# Reading an antibody interface with a DUF2750 protein

The starting design is an antibody Fv that sits across two helices, neighbouring strands and the N-terminal loop of a DUF2750 domain-containing protein from Desulfuromonadia. Every structure and outcome here is computed, and none comes from a binding experiment.

Target: MSIEYLGEKVFLQESKDAAQVWVLRGTHKNIYAMELDKTGFSLPVWSSEEKAADFVKNARPIGQKYKPEAVPLGVFSQTWLSDQSMAIAELQINPDGKSTRVLVITKEEFWSIQA

Starting design: VH: QVQLVQSGAEVKKPGASVKVSCKASGYTDNFYFNSWVRQAPGQGLEWMGVIYNNGSTKYAQKLQGRVTMTTDTSTSTAYMELRSLRSDDTAVYYCARSTLFALDVWGQGTTVTVSS VL: DIQMTQSPSSLSASVGDRVTITCRASEDVYNRLSWYQQKPGKAPKLLIYAADNLATGVPSRFSGSGSGTDFTLTISSLQPEDFATYYCQQTRYGSTFGQGTKLEIK

A model of the two together, with the target as the first chain:
Amino acid sequence: MSIEYLGEKVFLQESKDAAQVWVLRGTHKNIYAMELDKTGFSLPVWSSEEKAADFVKNARPIGQKYKPEAVPLGVFSQTWLSDQSMAIAELQINPDGKSTRVLVITKEEFWSIQA
Amino acid sequence: QVQLVQSGAEVKKPGASVKVSCKASGYTDNFYFNSWVRQAPGQGLEWMGVIYNNGSTKYAQKLQGRVTMTTDTSTSTAYMELRSLRSDDTAVYYCARSTLFALDVWGQGTTVTVSS
Amino acid sequence: DIQMTQSPSSLSASVGDRVTITCRASEDVYNRLSWYQQKPGKAPKLLIYAADNLATGVPSRFSGSGSGTDFTLTISSLQPEDFATYYCQQTRYGSTFGQGTKLEIK
């Protein structure tokens, strides 16, 4: 499926319309994220519950440890991405859990295209 | 069908400025932003910069201080101004519609000739 | 700035040949790599975005591969209309084009 060309548009449009993004919360209240070689994390995010649930279904055993959770878009953009203790450096946009072809953008790019 | 139509060819003297316009024609949504690319005669493509939806810009390091990119959303027009022109600024200047990943629609190009 | 180096700078090939062109980034650019075709006197045309996604209307004989620093554009069966110059572009850190690869038929 070659829809990644517009993947950032789909993400932005859906998250704005719903005023939220989706993340994966684990049993120890931790957020599913990948530690980068340098200080910081690569955070998977979804623009809908359905897309997050599809990842959970496809990405075993990760899916058994984590559940989709909505975060208000304003809180995500202004608080999560600015929080030094969370150390989010980049976002993985709408990963499906089947392909290694993931759209990755920086948090600065996320802010730049949120107009 | 989306098209980018650029202003006409320019002949300038060294030290002058040039401002090239780029008008989107047809339907254009607010997701896309604009990049500028130039090509000197017989040479490759040189990225000049980008202007994002929030108005922020990023320019090629070699052009920093000499280039300004702006948009006028009421007319769907992007502008690129290059100041303090030199003879090696002679090139075809392209505007392009951008996503974070690619330049998917290109203008026809504007030839700028800088000669004394 | 990230430097993008294409190989070869030029090549000649016959109709029907499989052609590969490579692009190397001086730093990791993830999949933020696109390929363009430019014919003389024309604006460039997008072929491939995000390393391996075929742009709308581009013939299926074109394909892209790679991630990180090493990328390849492949034409599986060269056609006469493929005579052009090909450029790669990274978009992770500002943007940089490769120097181009001139493909001559024959």
């Amino acid at each position: 499926m070659s829809i990644e060309y517009l993947g950032e548009k789909v993400f932005l449009q859906e998250s704005k319309d719903a005023a939220q993004v989706w993340v994966l919360r684990g049993t120890h209240k931790n957020i599913y994220a990948m530690e980068l070689d340098k200080t910081g994390f690569s955070l998977p995010v979804w623009s809908s519950e359905e897309k997050a649930a599809d990842f959970v279904k496809n990405a075993r055993p990760i899916g058994q440890k984590y559940k989709p959770e909505a975060v208000p878009l304003g809180v995500f953009s202004q608080t999560w991405l600015s929080d030094q203790s969370m150390a989010i450096a980049e976002l993985q946009i709408n990963p499906d859990g089947k392909s290694t072809r993931v759209l990755v953008i920086t948090k600065e790019e996320f802010w730049s295209i949120q107009a | 069908q989306v098209q980018l139509v650029q202003s006409g060819a320019e002949v300038k003297k060294p030290g002058a400025s040039v401002k090239v316009s780029c008008k989107a024609s047809g339907y254009t949504d607010n997701f896309y932003f604009n990049s500028w690319v130039r090509q000197a005669p017989g040479q490759g493509l040189e990225w000049m910069g980008v202007i994002y939806n929030n108005g922020s810009t990023k320019y090629a390091q070699k052009l920093q201080g000499r280039v300004t990119m702006t948009t006028d959303t009421s007319t769907s027009t992007a502008y690129m101004e290059l100041r303090s022109l030199r003879s090696d600024d002679t090139a075809v200047y392209y505007c392009a519609r951008s996503t974070l990943f690619a330049l998917d629609v290109w203008g026809q190009g504007t030839t700028v000739t800088v000669s004394s | 700035d990230i430097q993008m180096t294409q190989s070869p700078s030029s090549l000649s090939a016959s109709v029907g040949d499989r052609v590969t062109i490579t692009c190397r980034a001086s730093e990791d650019v993830y999949n933020r790599l696109s390929w363009y075709q430019q014919k003389p006197g024309k604006a460039p045309k997008l072929l491939i975005y995000a390393a391996d996604n075929l742009a709308t209307g581009v013939p299926s004989r074109f394909s892209g591969s790679g991630s990180g620093t090493d990328f390849t554009l492949t034409i599986s069966s060269l056609q006469p209309e493929d005579f052009a110059t090909y450029y790669c572009q990274q978009t992770r850190y500002g943007s940089t084009f490769g120097q181009g690869t001139k493909l001559e038929i024959k």

Binder residues carry H: (heavy) or L: (light), and target residues have no prefix. Numbering is sequential along each chain.

H:Phe31 rests on the helix bearing Glu8, Lys9 and Leu12, while H:Leu100 lies against Ile105, Glu109 and Ile113. Salt bridges join H:Asp29 to Lys9, L:Arg32 to Glu109, and L:Asp52 to Arg101. Each mutant is built from and compared with the baseline, the best design so far, and its edits are dropped unless it improves on it.

## H:F33S + H:L100Y

What if one hydrophobic residue shrinks and another grows? The mutant is predicted to bind far worse. H:Phe33 and H:Leu100 both cover Ile113, and their replacements leave no reliable pose. Serine may cover too little, or tyrosine may crowd the site.

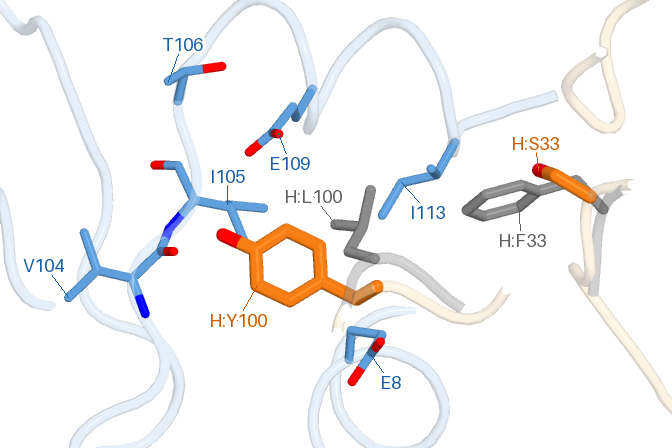
H:F33S + H:L100Y overlaid on the earlier pose, with old side chains gray, new ones orange, and target residues, including Ile105 and Ile113, blue. These views use one predicted model apiece and draw its polar contacts as dashes; the description keeps to bonds found in a majority of the models.

## H:N54T + L:R32M

Can threonine and methionine stand in here? They are expected to hurt badly. In the baseline, H:Asn54 touches Ser112 and L:Arg32 pairs with Glu109. The mutant cannot be placed confidently, plausibly because neutral methionine cannot form that salt bridge.

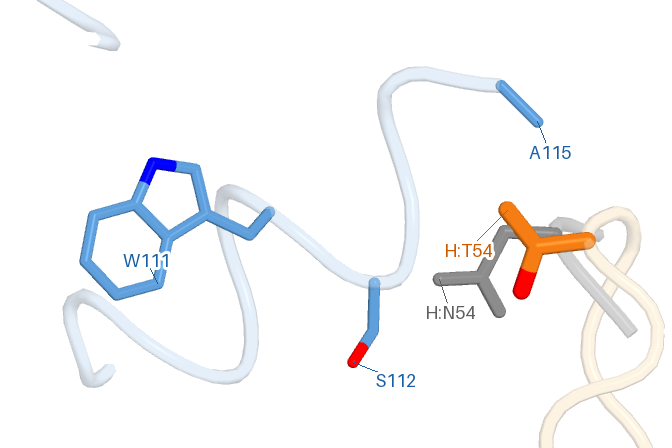
H:N54T overlaid on the earlier pose near Trp111, Ser112 and Ala115.

## H:N53K + L:N31E

What about charging two asparagines? This is predicted to be beneficial, and both edits enter the baseline. H:Lys53 gives up Ala115 and grazes Ser112, while L:Glu31 brushes Arg101 as well as Val102. Those faint contacts explain little. The gain may lie elsewhere: H:Asp104, L:Leu46 and L:Tyr49 now gather around Ile3, although H:Leu100 loses its backbone hydrogen bond to Glu8.

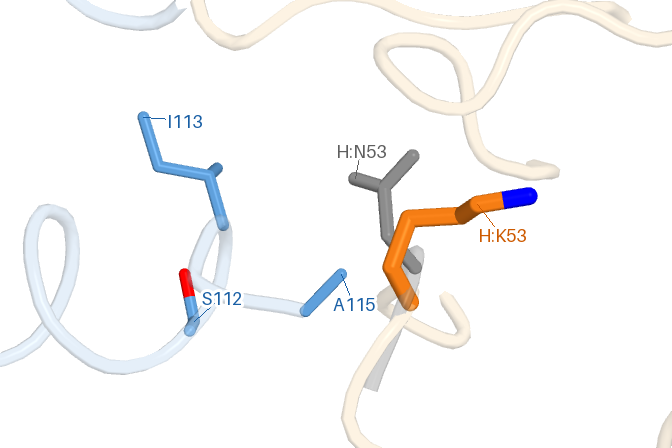
H:N53K beside Ser112, Ile113 and Ala115.

## H:F33Y + H:D104L

Suppose we add a hydroxyl and remove a charge? The result is inferior by the score. H:Tyr33 keeps Ile113 and hydrogen-bonds to Glu8, as H:Leu100 does again. H:Leu104 still meets Ile3, but L:Leu46 leaves it and L:Thr56 loses a bond to the Ser2 backbone. These N-terminal losses may outweigh the new bonds.

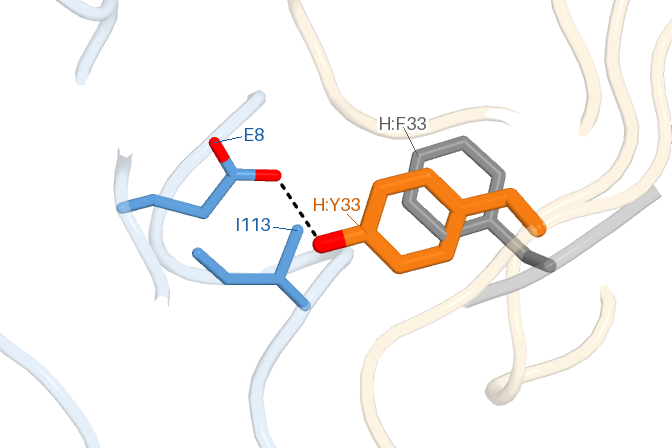
H:F33Y with Glu8 and Ile113.

## H:Y52L + L:R32Y

How does removing one tyrosine and adding another fare? Predicted binding is far worse, with no dependable pose. The mutant sacrifices a ring on Ser112 and an arginine that holds both Glu109 and the Val104 backbone. Tyrosine can donate a hydrogen bond, but the charge is probably missed.

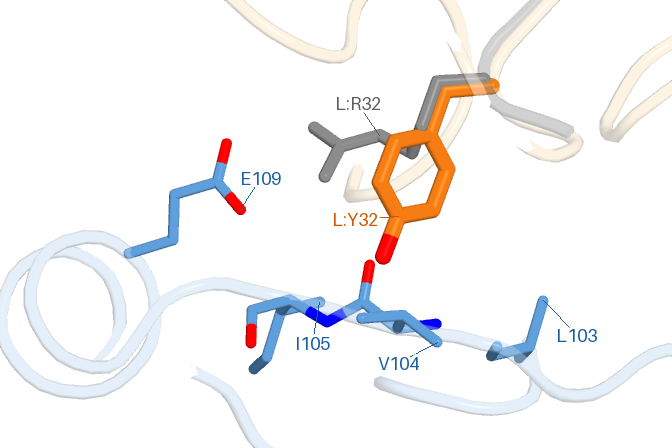
L:R32Y overlaid on the earlier pose near Val104 and Glu109.

## H:L100N

Will a polar residue of similar size do? It is predicted to be strongly deleterious, and no convincing pose emerges. Leucine sits against Ile105, Glu109 and Ile113, where an amide would likely shed water without adequate compensation.

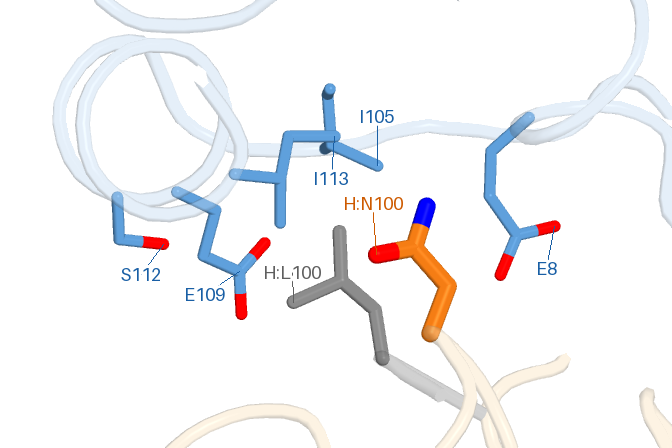
H:L100N overlaid on the earlier pose among Ile105, Glu109 and Ile113.

## H:F33W

And a larger ring at H:33? Tryptophan is expected to help and is carried forward. Packing shifts from Ile113 to Glu109 and Ser112, although H:Asp29 loses its bridge to Lys9. The broad indole may cover this helix better. Serine and tyrosine came with other edits, so neither offers a clean comparison.

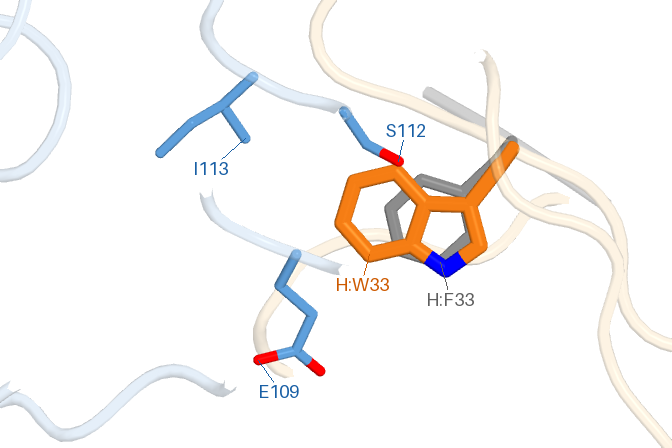
H:F33W near Glu109, Ser112 and Ile113, with the old binder overlaid on the new pose.

## L:A50V + L:D52G

What happens with valine and glycine in CDR-L2? The pair is predicted to bind worse. The baseline holds Arg101 through the L:Ala50 backbone and the L:Asp52 carboxylate, whereas neither replacement keeps a stable contact. Releasing that arginine is a likely cost, and heavy-chain contacts with Tyr5 and Glu108 also disappear.

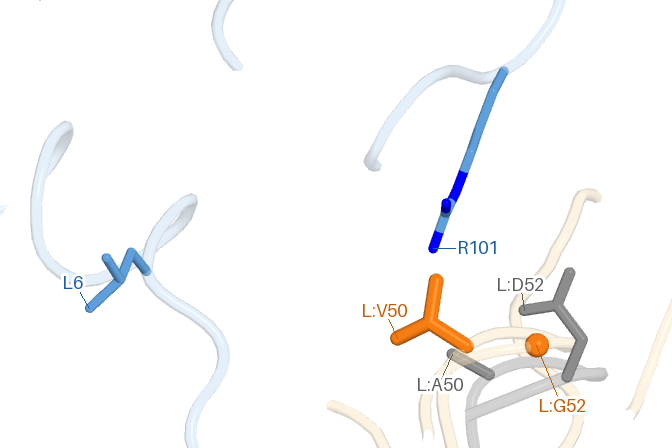
L:A50V + L:D52G beside Leu6 and Arg101.

## H:A102L + L:Y49F + L:T56V

How do three more hydrophobic side chains compare? They are far inferior by the score, and the pose becomes uncertain. L:Tyr49 and L:Thr56 hydrogen-bond to the backbones of Glu4 and Met1, and their replacements lack hydroxyls. Leucine might also crowd Ile3, which H:Ala102 only skims.

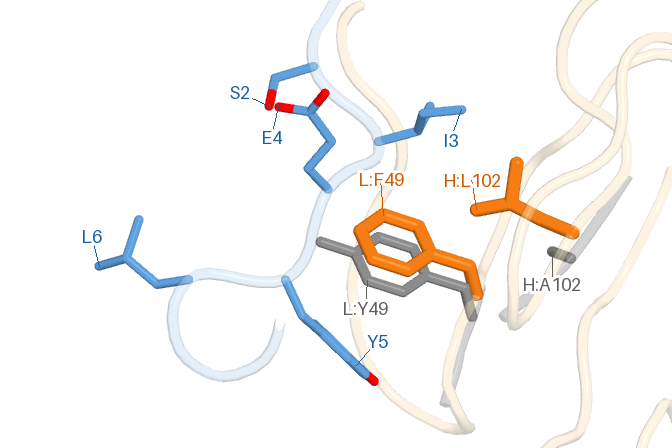
L:Y49F + H:A102L along the target from Ser2 to Leu6.

## L:A51I + L:N53Y

What does extra bulk in CDR-L2 do? Here it is expected to hurt. L:Ile51 just reaches Arg101, and L:Tyr53 firms up a faint contact with Leu6. However, H:Trp33 loses Glu109 and H:Lys53 loses Ser112, suggesting that local packing is paid for across the interface.

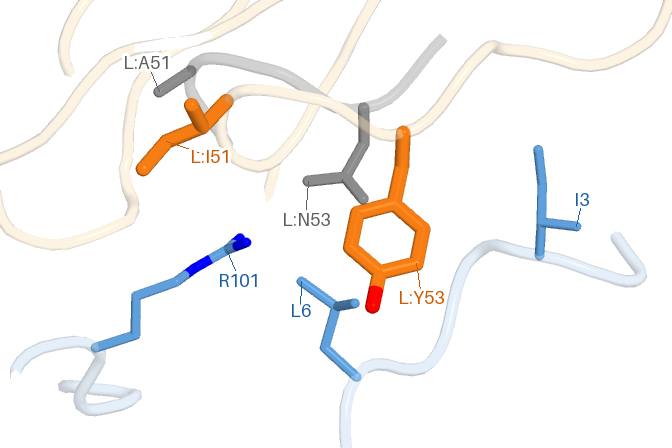
L:A51I + L:N53Y near Ile3, Leu6 and Arg101.

## H:D29S + H:N54V + L:R92F

What follows from replacing two charges and an amide? Modelled binding is much worse. H:Asp29's hydrogen bond to Tyr5 and L:Arg92's salt bridge with Glu90 vanish. The antibody sits differently, with H:54 moving from the edge of Trp111 to Ala89 and Glu90, so its new contacts probably reflect displacement.

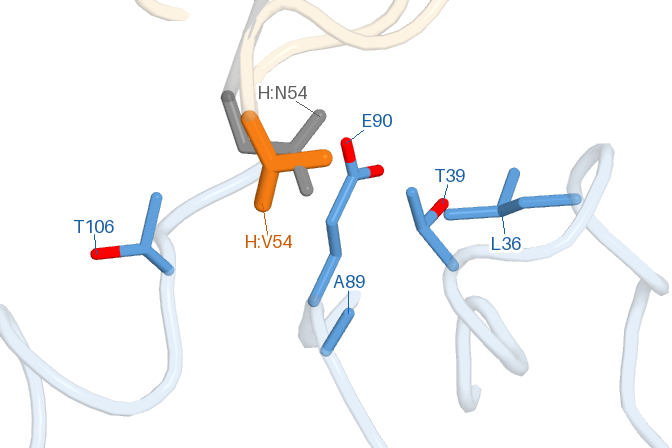
H:N54V near Ala89 and Glu90, with the old binder overlaid on the new pose.

## H:D29Y + H:T99Q + L:D52Y

Can tyrosines replace two aspartates, alongside a new glutamine? The combination is predicted to be highly deleterious. H:Tyr29 loses Tyr5, H:Gln99 loosens from Ile3, and L:Tyr52 leans on Arg101 without pairing charges. L:Glu31 takes over that salt bridge, but this and other gains apparently cannot offset the losses, which include H:Phe31 leaving Tyr5, Lys9 and Leu12.

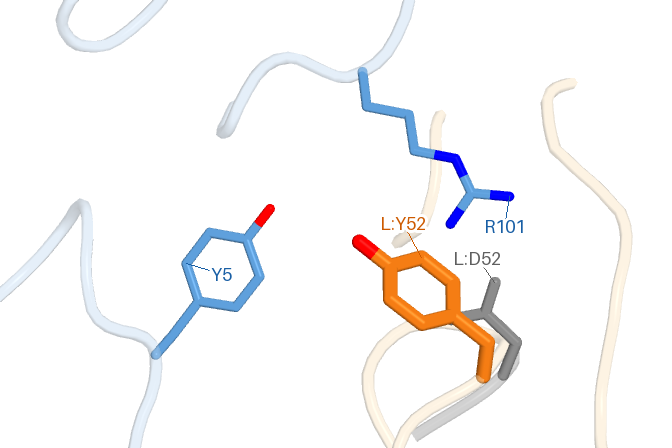
L:D52Y with Tyr5 and Arg101.

## H:K53S + L:R32H

What if two long basic side chains are shortened? This is expected to hurt greatly, and no trustworthy pose results. H:Lys53 normally lies on Ser112, while L:Arg32 engages Val104 and Glu109. Histidine is short and mostly neutral, which again points to arginine's reach and charge without isolating them.

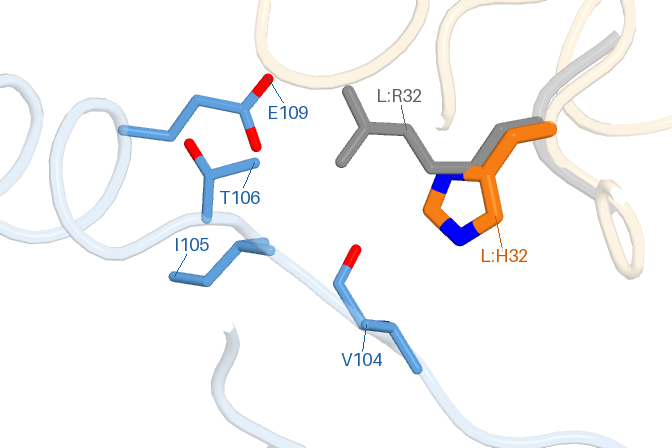
L:R32H overlaid on the earlier pose beside Val104 and Glu109.

## H:T99V + L:N53Y

How does L:Tyr53 fare with a valine in CDR-H3? The mutant is far inferior by the score. H:Val99 touches Ile3 as threonine does, and tyrosine strengthens light contacts with Leu6 and Arg101. The contacts do not explain the drop.

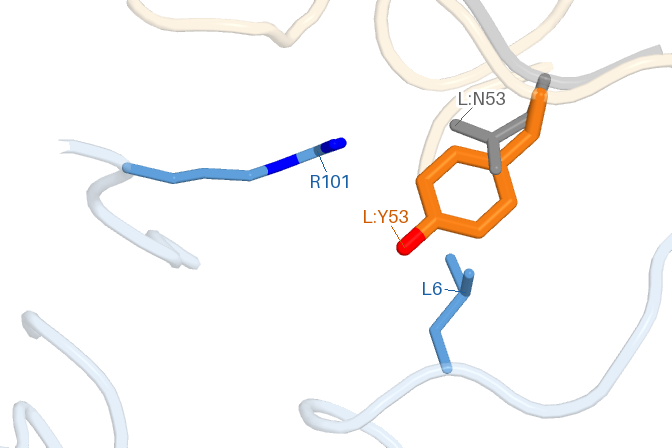
L:N53Y beside Leu6 and Arg101.

## H:N54H + H:S56G + L:N53Y

And the same tyrosine with two CDR-H2 edits? This mutant is predicted to bind better and becomes the baseline. Where asparagine grazes Trp111, H:His54 settles against both Trp111 and Glu108. H:Gly56 gives up a slight touch on Glu108, L:Tyr53 covers Leu6 and Arg101, and H:Asn30 newly engages Ile113. Histidine's ring is a plausible contributor, but the credit belongs to the set.

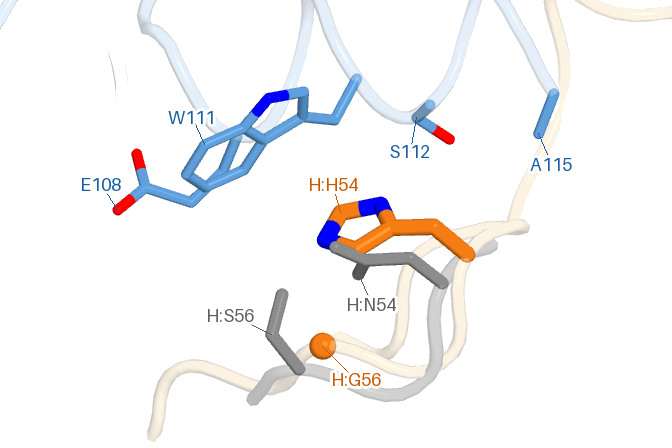
H:N54H + H:S56G near Glu108, Trp111 and Ser112.

## H:N30T + H:T99V

Do two modest swaps matter? They are predicted to be strongly deleterious. H:Thr30 loses asparagine's packing on Ile113 and its hydrogen bond to that residue's backbone, and H:Phe31 leaves Glu8. H:Val99 sits closer on Ile3 than threonine, apparently without compensating.

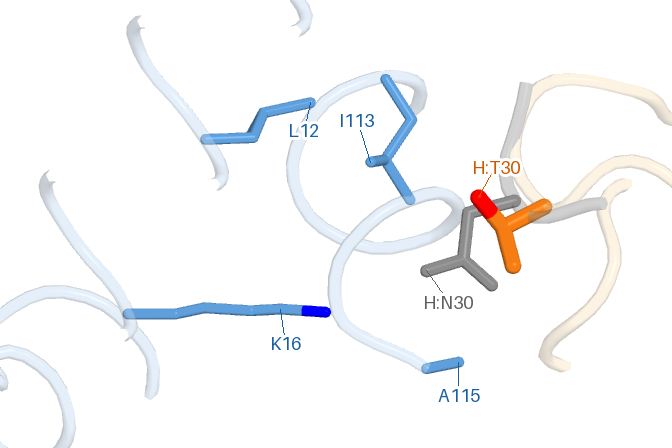
H:N30T near Leu12, Lys16 and Ile113.

## H:H54G + L:A51I

What about trimming one loop and enlarging another? Binding is predicted to be worse. Glycine abandons histidine's contacts with Glu108 and Trp111, while isoleucine adds only a brush with Arg101. L:Tyr30 also loses Glu90, and L:Glu31 shifts from Arg101 to Leu103, so either edit could be responsible.

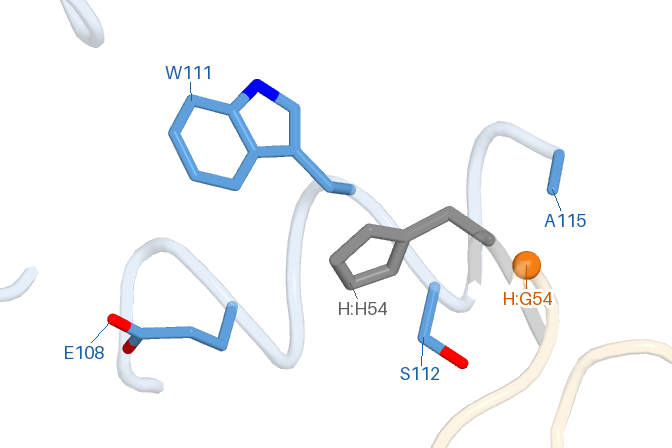
H:H54G beside Glu108 and Trp111.

## H:T99V + L:A51I + L:G94L

Can positions with little contact take hydrophobic residues? These are expected to hurt severely, leaving no credible pose. Of the original residues, only H:Thr99 even skims the target, at Ile3, so lost contacts explain little. Altered loop shapes are one possibility.

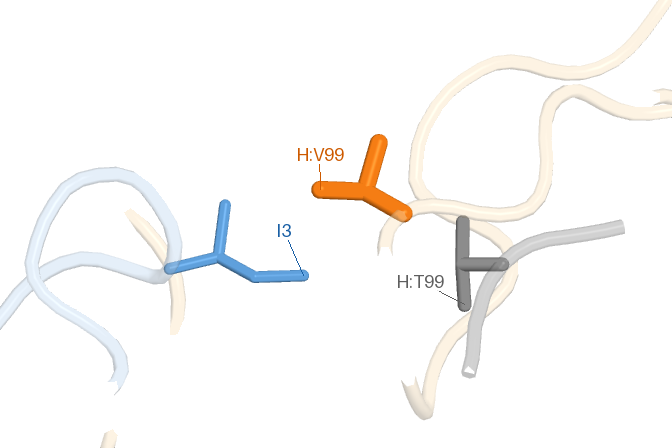
H:T99V beside Ile3.

## What does this target want from a binder?

The best design carries H:F33W + H:N53K + H:N54H + H:S56G + L:N31E + L:N53Y. It is predicted to bind far better than the start, with moderate confidence in the modelled interface.

Final design: VH: QVQLVQSGAEVKKPGASVKVSCKASGYTDNFYWNSWVRQAPGQGLEWMGVIYKHGGTKYAQKLQGRVTMTTDTSTSTAYMELRSLRSDDTAVYYCARSTLFALDVWGQGTTVTVSS VL: DIQMTQSPSSLSASVGDRVTITCRASEDVYERLSWYQQKPGKAPKLLIYAADYLATGVPSRFSGSGSGTDFTLTISSLQPEDFATYYCQQTRYGSTFGQGTKLEIK

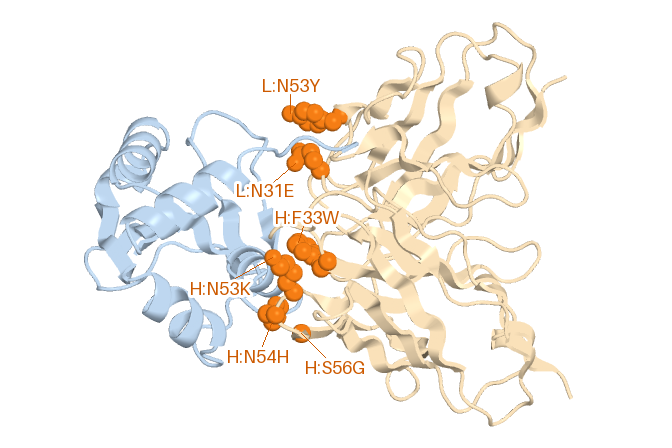
The final complex, with the target pale blue, the binder pale orange and side chains that differ from the start as orange spheres.

Along the target's C-terminal helix, the predictions favor nonpolar leucine at H:100 and a broad tryptophan at H:33, the only positions tested alone. Combined edits support asparagine at H:30, lysine at H:53, and rings at H:52 and H:54. In the model, H:Phe31 and H:Phe101 cover the region around Glu8.

The predictions also favor complementary charges on the light chain: L:Arg32 for Glu109, L:Asp52 for Arg101 and L:Arg92 for Glu90. The target's N-terminal loop appears to want packing around Ile3, with hydroxyls at L:49 and L:56 to meet its backbone.

They disfavor asparagine at H:100 and combinations that strip those charges or hydroxyls, replace H:Thr99 or put isoleucine at L:51. A new local contact is often no predicted gain when established contacts elsewhere give way.